Biochemist: What surface of the target does this minibinder cover?

Structural biologist: A mostly helical patch on a bacterial L-2-amino-thiazoline-4-carboxylic acid hydrolase, with a hydrophobic middle and polar edges. Structures and outcomes alike are computed, so they are educated guesses rather than measurements.

Biochemist: The target reads: MQTGAAQKMKTLGRNELKEILIRNWMTHDAMWFFHCLQECGIEKTNKINKAAVRAMGIIEIKRIQKALGIDKVEAFEDFKLLSDATWDIVKGKFMRFSYSYPAKNILRGDFENCFAYEGIKQLGAIERYQCAIFERIYGWFDGMGIKYSVSPQVEGCMMHTDGKCFREFTFNFDK

The starting binder reads: NMTREEKEEALEEYQKIFMELNMEVAALKQKIAELAGSGSEELEKLKEQLEEVKEKMQKLVIKIFELLFDLMD

Structure prediction before any mutation:
């Protein structure tokens, strides 16, 4: 049994290891949310969650920039390169989202499913939940040091209120 | 092991139980607040009951999220 496990560990592929790590941190995130919810209620939990996820986005994009050798994001083409890589890095196999660049200075993202929506709905908190999933993405833009605007403005969970979840981001790169 | 349909059915049942426990937590918290500063024996029993319900909720939440990850595959 133990010898078989050691051999199996050696044969885990890059994507299998990535999936384990993504699910591990998302499990911690979900359990942390639940315990915060129980200890201090939805309003404080929303504040804590949004702040933590925003900070994670800032830190992780800088880590990705360093790993890829991308010092500055000054043109839309620089942005697209980093954006493509970042989406690829953060995506687990269970996530169903798509993104595109419909025009210069525009990023469109759509979520077919959302683990946070499903989990928070199970906890009975979805009505008053404030989306932190996009706080991560706003953190990426902050960490890149770029200005942006977002449409639509969403206060709760768009998947819950509208049955679909998307954002369109507009930047002001000159090149 | 469980089929997808059995997992979905279990999730529905677990969610119902979770909401019942959540209501029980709210009721216990209200009774505890009403008795704050009163006789300590009944207040202590209510606090013990609250901790027991919270333990049940934690065990249930673990099962819920195990199933959620399975179903999103």
């Amino acid at each position: 049994m133990q010898t078989g496990a050691a051999q199996k560990m050696k044969t885990l592929g890059r994507n299998e290891l990535k999936e384990i790590l993504i699910r591990n941190w998302m499990t911690h995130d979900a359990m942390w949310f639940f315990h915060c919810l129980q200890e201090c209620g939805i309003e404080k939990t929303n504040k804590i969650n949004k702040a933590a996820v925003r900070a994670m986005g800032i830190i992780e994009i800088k880590r990705i920039q360093k790993a890829l050798g991308i010092d500055k994001v000054e043109a839309f083409e620089d942005f697209k390169l980093l954006s493509d890589a970042t989406w690829d890095i953060v995506k687990g196999k269970f996530m169903r989202f798509s993104y595109s660049y419909p025009a210069k200075n525009i990023l469109r993202g759509d979520f077919e499913n959302c683990f946070a929506y499903e989990g928070i709905k199970q906890l009975g908190a979805i009505e008053r939940y404030q989306c932190a999933i996009f706080e991560r993405i706003y953190g990426w833009f902050d960490g890149m040091g770029i200005k942006y605007s977002v449409s639509p403005q969403v206060e709760g969970c768009m998947m819950h209120t509208d049955g679909k979840c998307f954002r369109e981001f507009t930047f002001n790169f000159d090149k | 092991n469980m089929t997808r349909e059995e997992k979905e059915e279990a999730l529905e049942e677990y969610q119902k139980i979770f909401m019942e426990l959540n209501m029980e937590v709210a009721a216990l918290k209200q009774k505890i607040a009403e008795l704050a500063g009163s006789g300590s024996e009944e207040l202590e029993k209510l606090k013990e009951q609250l901790e027991e319900v919270k333990e049940k909720m934690q065990k249930l939440v673990i099962k819920i999220f195990e199933l959620l990850f399975d179903l999103m595959d």

The baseline means the best design so far. Replaced residues are always the binder's, and their partners the target's.

First come proline in place of Leu11, tryptophan in place of Phe18 and glutamate in place of Lys29. The originals touch Gln122, Phe34 and Leu123, and the Gln38 backbone, respectively. Would this tighten or loosen the grip?

Structural biologist: Loosen it, by prediction. Pro11 and Trp18 add hydrogen bonds, but Glu29 loses Gln38 and packing thins elsewhere. Proline may disturb the first helix.

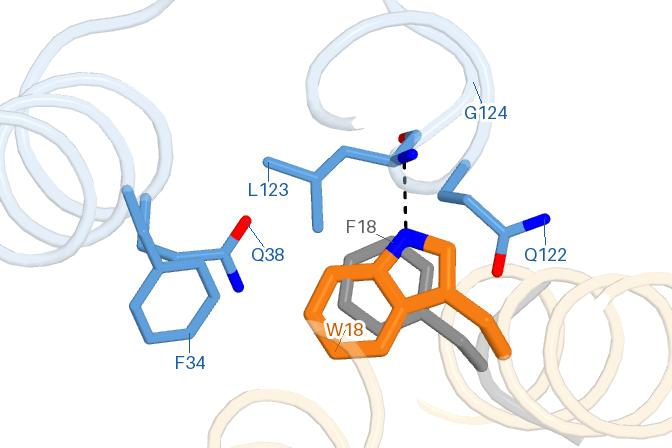
Tryptophan in place of Phe18 near Phe34 and Leu123, with the old side chain gray, the new orange and target residues blue. In every panel, a dashed line is a polar contact in that particular model; the text counts only contacts that most of the models share.

Biochemist: Is binding better with glutamate in place of Gln15, lysine in place of Phe65 and asparagine in place of Leu68? Gln15 touches Gln122, Leu68 touches Glu118 and Gln122, and Phe65 nestles among Ala30, Met31, Phe115, Gly119 and Leu123.

Structural biologist: No, it is predicted to be far worse, with no reliable placement on the target. Burying a charge in that hydrophobic hollow is probably costly.

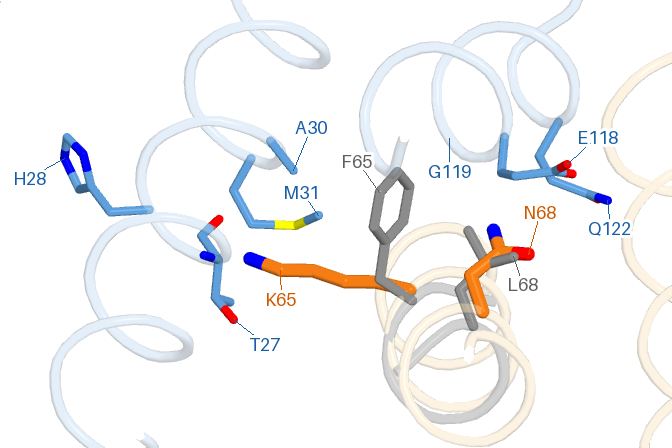
Lysine and asparagine in place of Phe65 and Leu68, overlaid on the baseline pose near Met31 and Glu118.

Biochemist: I claim an improvement from phenylalanine in place of Leu11, threonine in place of Lys29 and tyrosine in place of Asp73, which forms a salt bridge with Arg23. Agree?

Structural biologist: I disagree; predicted binding is about equal. Phe11 keeps Gln122, Thr29 loses Gln38, and Tyr73 rests on Lys93. The binder's Asp70 takes over Arg23, perhaps compensating.

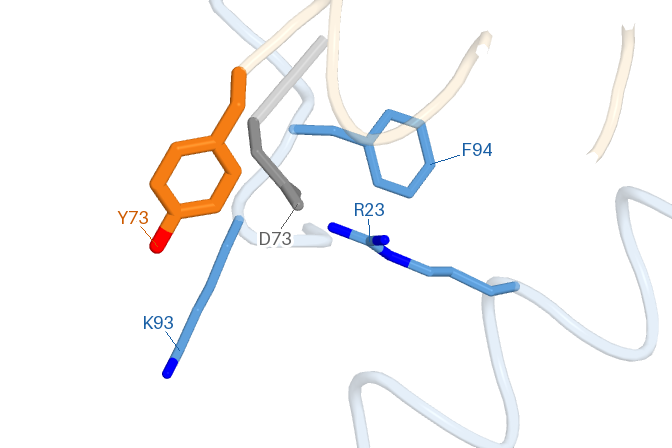
Tyrosine in place of Asp73, near Arg23 and Lys93.

Biochemist: Would leucine in place of Phe18, tyrosine in place of Phe65 and asparagine in place of Asp73 tighten or loosen the grip?

Structural biologist: Likely neither, in the model. Leu18 keeps only Leu123, Tyr65 fills much the same hollow, and Asn73 hydrogen-bonds to Arg23. The chemistry seems largely preserved.

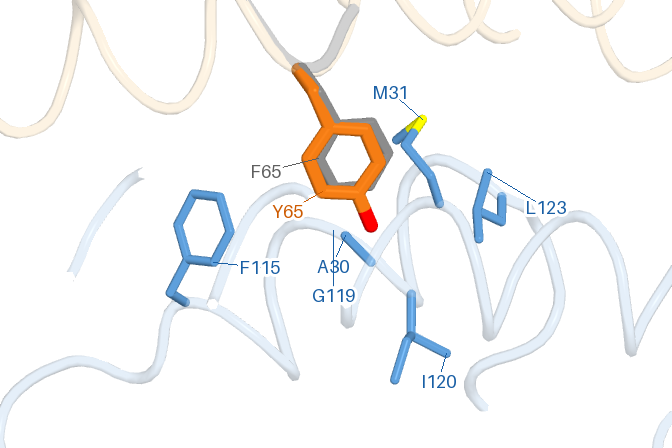
Tyrosine in place of Phe65, near Met31 and Phe115.

Biochemist: Is binding better with tryptophan in place of Phe18, valine in place of Ile64 and glutamine in place of Phe69? Ile64 touches Gln122; Phe69 lies against Arg23, Met26, Thr27, Phe94 and Phe115.

Structural biologist: No, it is computed to be worse. Val64 keeps Gln122 and Gln69 hydrogen-bonds to Arg23, but leaves Thr27 and Phe94. Trp18 again accompanies lost contacts along the first helix, so its bulk may contribute.

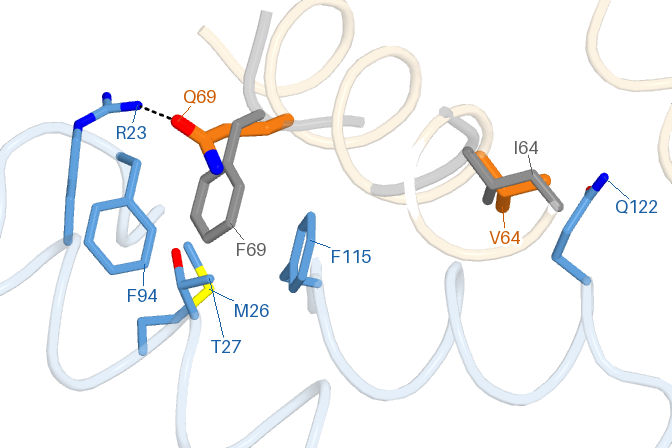
Glutamine and valine in place of Phe69 and Ile64, near Arg23 and Gln122.

Biochemist: Suppose I claim a gain from histidine in place of Gln58, which touches His35, and alanine in place of both Leu68 and Phe69.

Structural biologist: I disagree; predicted binding is far worse. His58 only grazes His35, and the alanines reach almost nothing, presumably leaving hydrophobic surface uncovered.

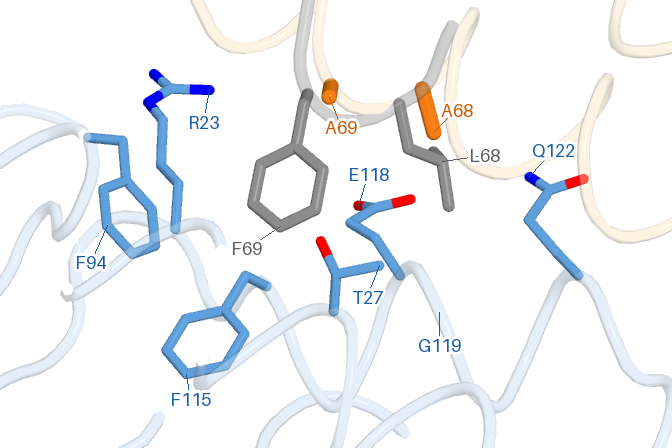
Alanine in place of Leu68 and Phe69, near Arg23, Phe115 and Glu118.

Biochemist: Would tyrosine in place of Gln15, methionine in place of Gln58 and asparagine in place of Leu68 tighten or loosen things?

Structural biologist: Loosen them, the model suggests. Tyr15 keeps Gln122, but Met58 and Asn68 merely brush the target. Asparagine probably cannot match leucine's packing.

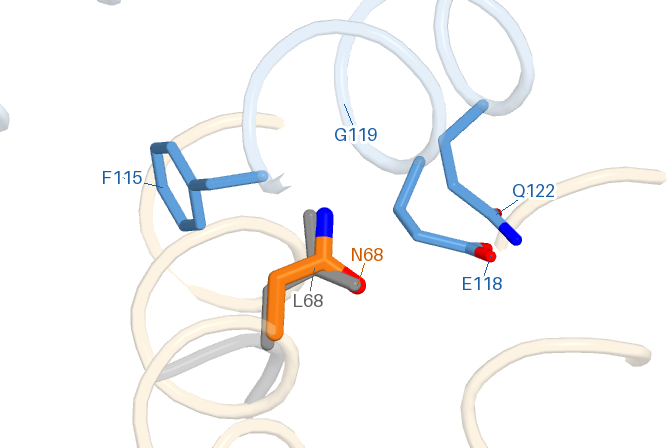
Asparagine in place of Leu68, near Glu118 and Gln122.

Biochemist: Is binding better with isoleucine in place of Leu11, histidine in place of Phe69 and phenylalanine in place of Asn22, which skims Gln38?

Structural biologist: No, it is expected to be worse. Ile11 keeps Gln122, while Phe22 finds no lasting partner. His69 hydrogen-bonds to Arg23 and Thr27 but loses Met26 and Phe94, perhaps a poor trade.

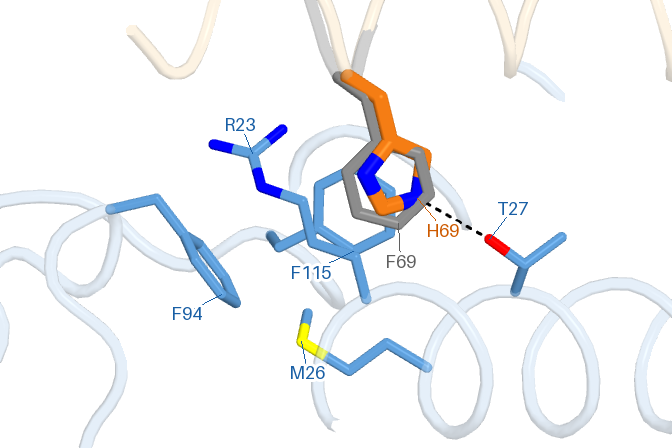
Histidine in place of Phe69, near Arg23, Thr27 and Phe94.

Biochemist: My next claim is that serine in place of Gln58, aspartate in place of Val61 and tyrosine in place of Leu68 improve binding. Val61 sits against Met31 and Phe34.

Structural biologist: I disagree; the prediction is worse. Ser58 hardly reaches the target, Tyr68 shifts to Phe115, and Asp61 keeps only Met31. A carboxylate likely suits that greasy spot badly.

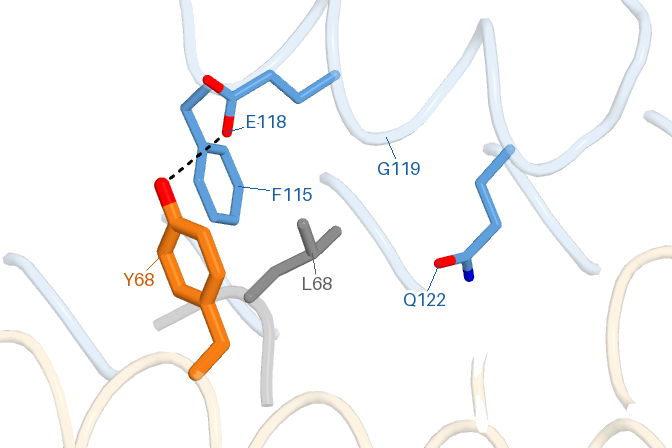
Tyrosine in place of Leu68, near Phe115 and Glu118.

Biochemist: Would histidine in place of Gln15, methionine in place of Phe18 and glutamine in place of Phe69 tighten or loosen the grip?

Structural biologist: Neither, by prediction. Met18 keeps Leu123, while His15 and the binder's Asn22 hydrogen-bond to the target backbone. Those gains may offset Gln69's reduced packing.

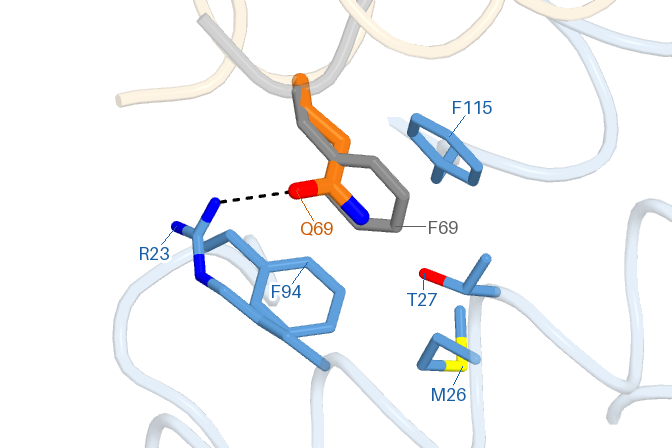
Glutamine in place of Phe69, near Arg23 and Phe115.

Biochemist: Is binding better with arginine in place of Val61, valine in place of Ile64 and methionine in place of Leu68?

Structural biologist: No, worse in the model. Val64 and Met68 still pack, and Arg61 reaches Leu123, but the binder's Phe65 loses Gly119 and Leu123. Arginine may crowd it.

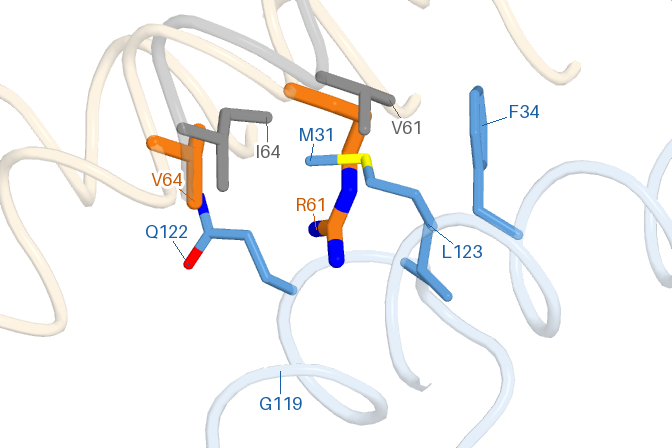
Arginine and valine in place of Val61 and Ile64, near Phe34, Gln122 and Leu123.

Biochemist: I claim a gain from histidine in place of Gln15, methionine in place of Phe18 and alanine in place of Val61. Agree?

Structural biologist: Agreed, it is predicted to bind better, and becomes the baseline. His15 hydrogen-bonds to the Lys121 and Gln122 backbone, Met18 touches Leu123, and Ala61 keeps both partners. The binder's Asn22 bonds to Leu123's backbone. Smaller side chains may seat the helices better, this time with Phe69 retained.

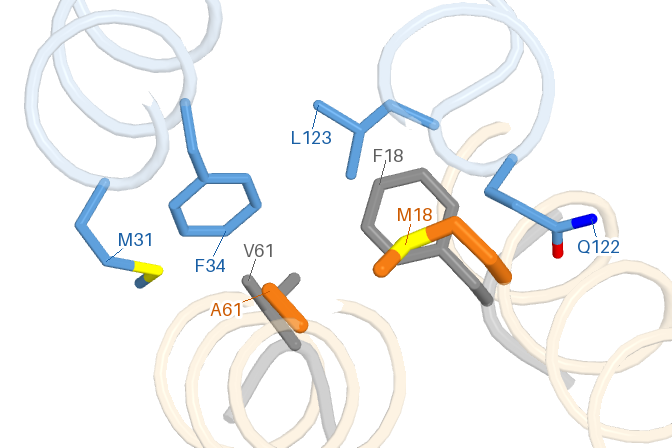
Methionine and alanine in place of Phe18 and Val61, near Met31, Phe34 and Leu123.

Biochemist: Would lysine in place of Leu11, glutamate in place of Lys54 and arginine in place of Ile64 tighten or loosen the grip? Lys54 forms a salt bridge with Glu39.

Structural biologist: Loosen it greatly, by prediction. Lys11 pairs with Glu118 and Arg64 hydrogen-bonds to Gly119 and Gln122, but Glu54 forfeits the bridge and the binder's Phe65 again loses Gly119 and Leu123. New polar bonds apparently cannot compensate.

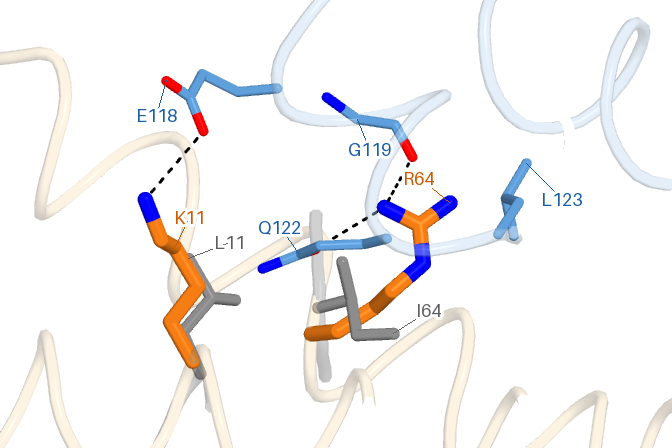
Arginine and lysine in place of Ile64 and Leu11, near Glu118 and Gln122.

Biochemist: Is binding better with threonine in place of Leu11, serine in place of Lys54 and arginine in place of Leu68, now against Phe115 and Glu118?

Structural biologist: No, it is computed to be worse. Thr11 and Arg68 hydrogen-bond to Gln122, but Ser54 loses Glu39 and the binder's Met57 and Met72 shed contacts, which may outweigh that.

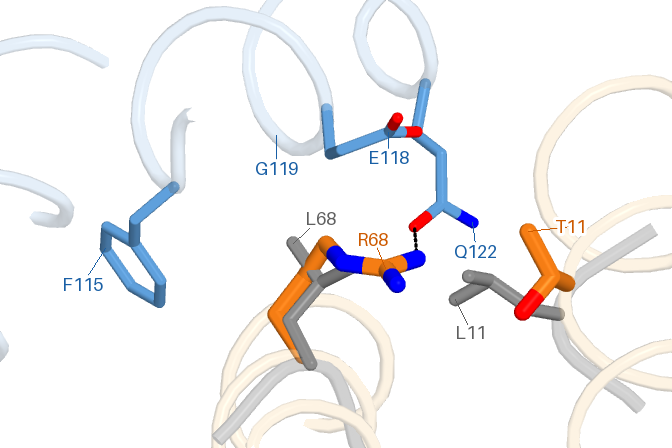
Arginine and threonine in place of Leu68 and Leu11, near Glu118 and Gln122.

Biochemist: I claim improvement from proline in place of Glu41, glutamine in place of Met57 and arginine in place of Gln58. Glu41 is in a loop without steady partners; Met57 touches Phe34 and Gln38, and Gln58 touches Phe34 and His35.

Structural biologist: Agreed, predicted binding is better, and this becomes the baseline. Gln57 and Arg58 hydrogen-bond to Gln38, and Arg58 keeps its packing while pairing with Glu39. Long polar side chains seem to suit this edge. Contacts reveal no role for Pro41.

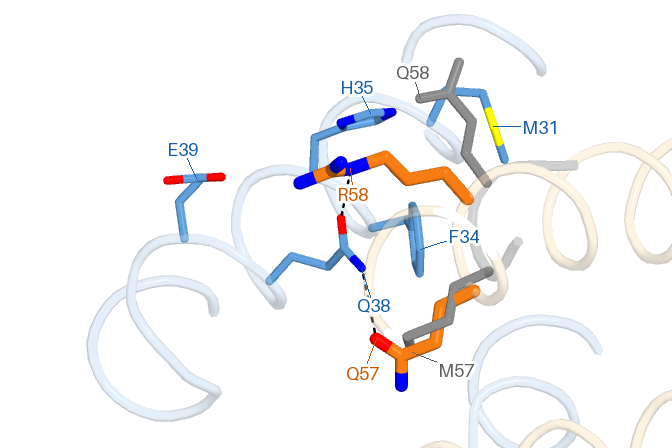
Arginine and glutamine in place of Gln58 and Met57, near Gln38 and Glu39.

Biochemist: Would phenylalanine in place of Leu11, methionine in place of Phe69 and glycine in place of Ala61, now touching Phe34, tighten or loosen things?

Structural biologist: Neither, going by the prediction. Phe11 keeps Gln122, Gly61 makes only faint contact, and Met69 retains every partner but Thr27, so it seems an adequate hydrophobic filler.

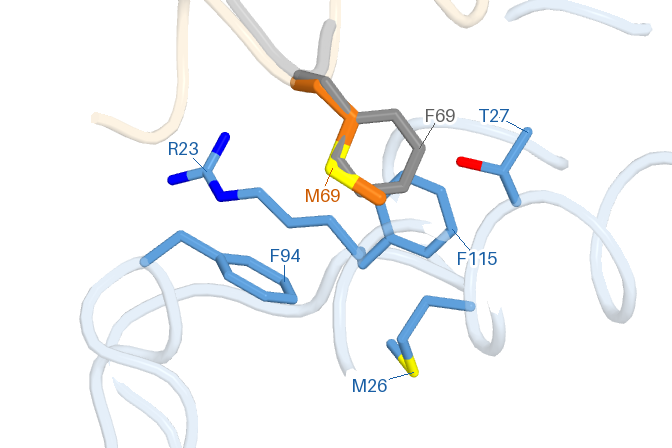
Methionine in place of Phe69, near Met26, Phe94 and Phe115.

Biochemist: Is binding better with isoleucine in place of Met18, tyrosine in place of Phe65 and tryptophan in place of Phe69?

Structural biologist: Yes, predicted better, giving a new baseline, although the binder's Arg58 loses its salt bridge. Ile18 and Tyr65 keep their partners. Trp69 combines broad packing with a hydrogen bond to Thr27, a plausible but unisolated cause.

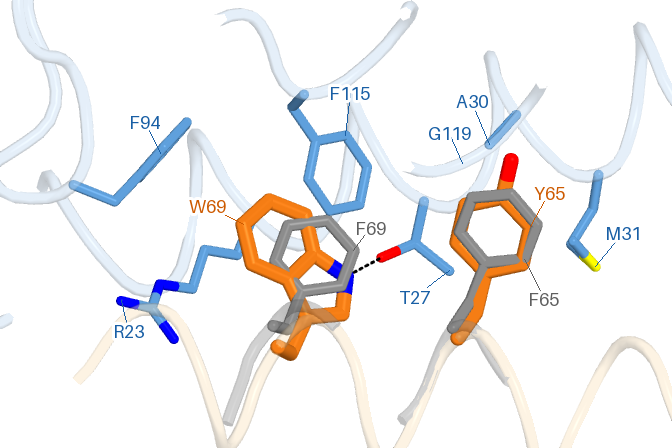
Tyrosine and tryptophan in place of Phe65 and Phe69, near Thr27, Met31 and Phe115.

Biochemist: I claim a gain from arginine in place of His15, glutamate in place of Lys29 and aspartate in place of Ala61. His15 bonds to Gln122's backbone, Lys29 grazes Gln38, and Ala61 touches Phe34.

Structural biologist: I disagree; the prediction is far worse. Arg15 loses that bond, Glu29 lacks a steady partner, and Asp61 presses a charge against Met31 and Phe34, probably unfavorably.

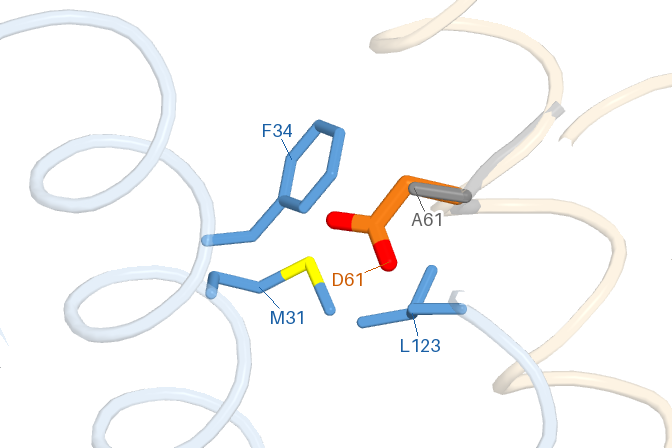
Aspartate in place of Ala61, near Met31 and Phe34.

Biochemist: Which design comes out best?

Structural biologist: The baseline carrying His15, Ile18, Pro41, Gln57, Arg58, Ala61, Tyr65 and Trp69, predicted to bind far better than the start, with a confident interface.

It reads: NMTREEKEEALEEYHKIIMELNMEVAALKQKIAELAGSGSPELEKLKEQLEEVKEKQRKLAIKIYELLWDLMD

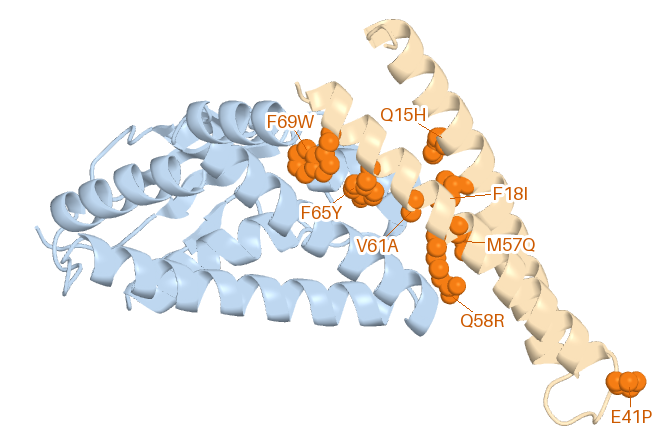
The final complex, with the target pale blue, the binder pale orange and changed side chains as orange spheres.

Biochemist: So what does this target want?

Structural biologist: The predictions favor an aromatic at binder position 65, between the target's Met31 and Phe115, and a large hydrophobic residue at 69, with tryptophan in the best design. Around these, they favor Ile64 and Leu68, a small uncharged residue at 61 and a medium hydrophobic one at 18. At the edges, they favor His15 and Asn22 bonding to target backbone, and Lys54, Gln57 and Arg58 around the target's Gln38.

They disfavor charges at 61, 64 and 65, tryptophan at 18, and trimming 68 and 69 to alanine. Since replacements come in groups, each preference remains an inference.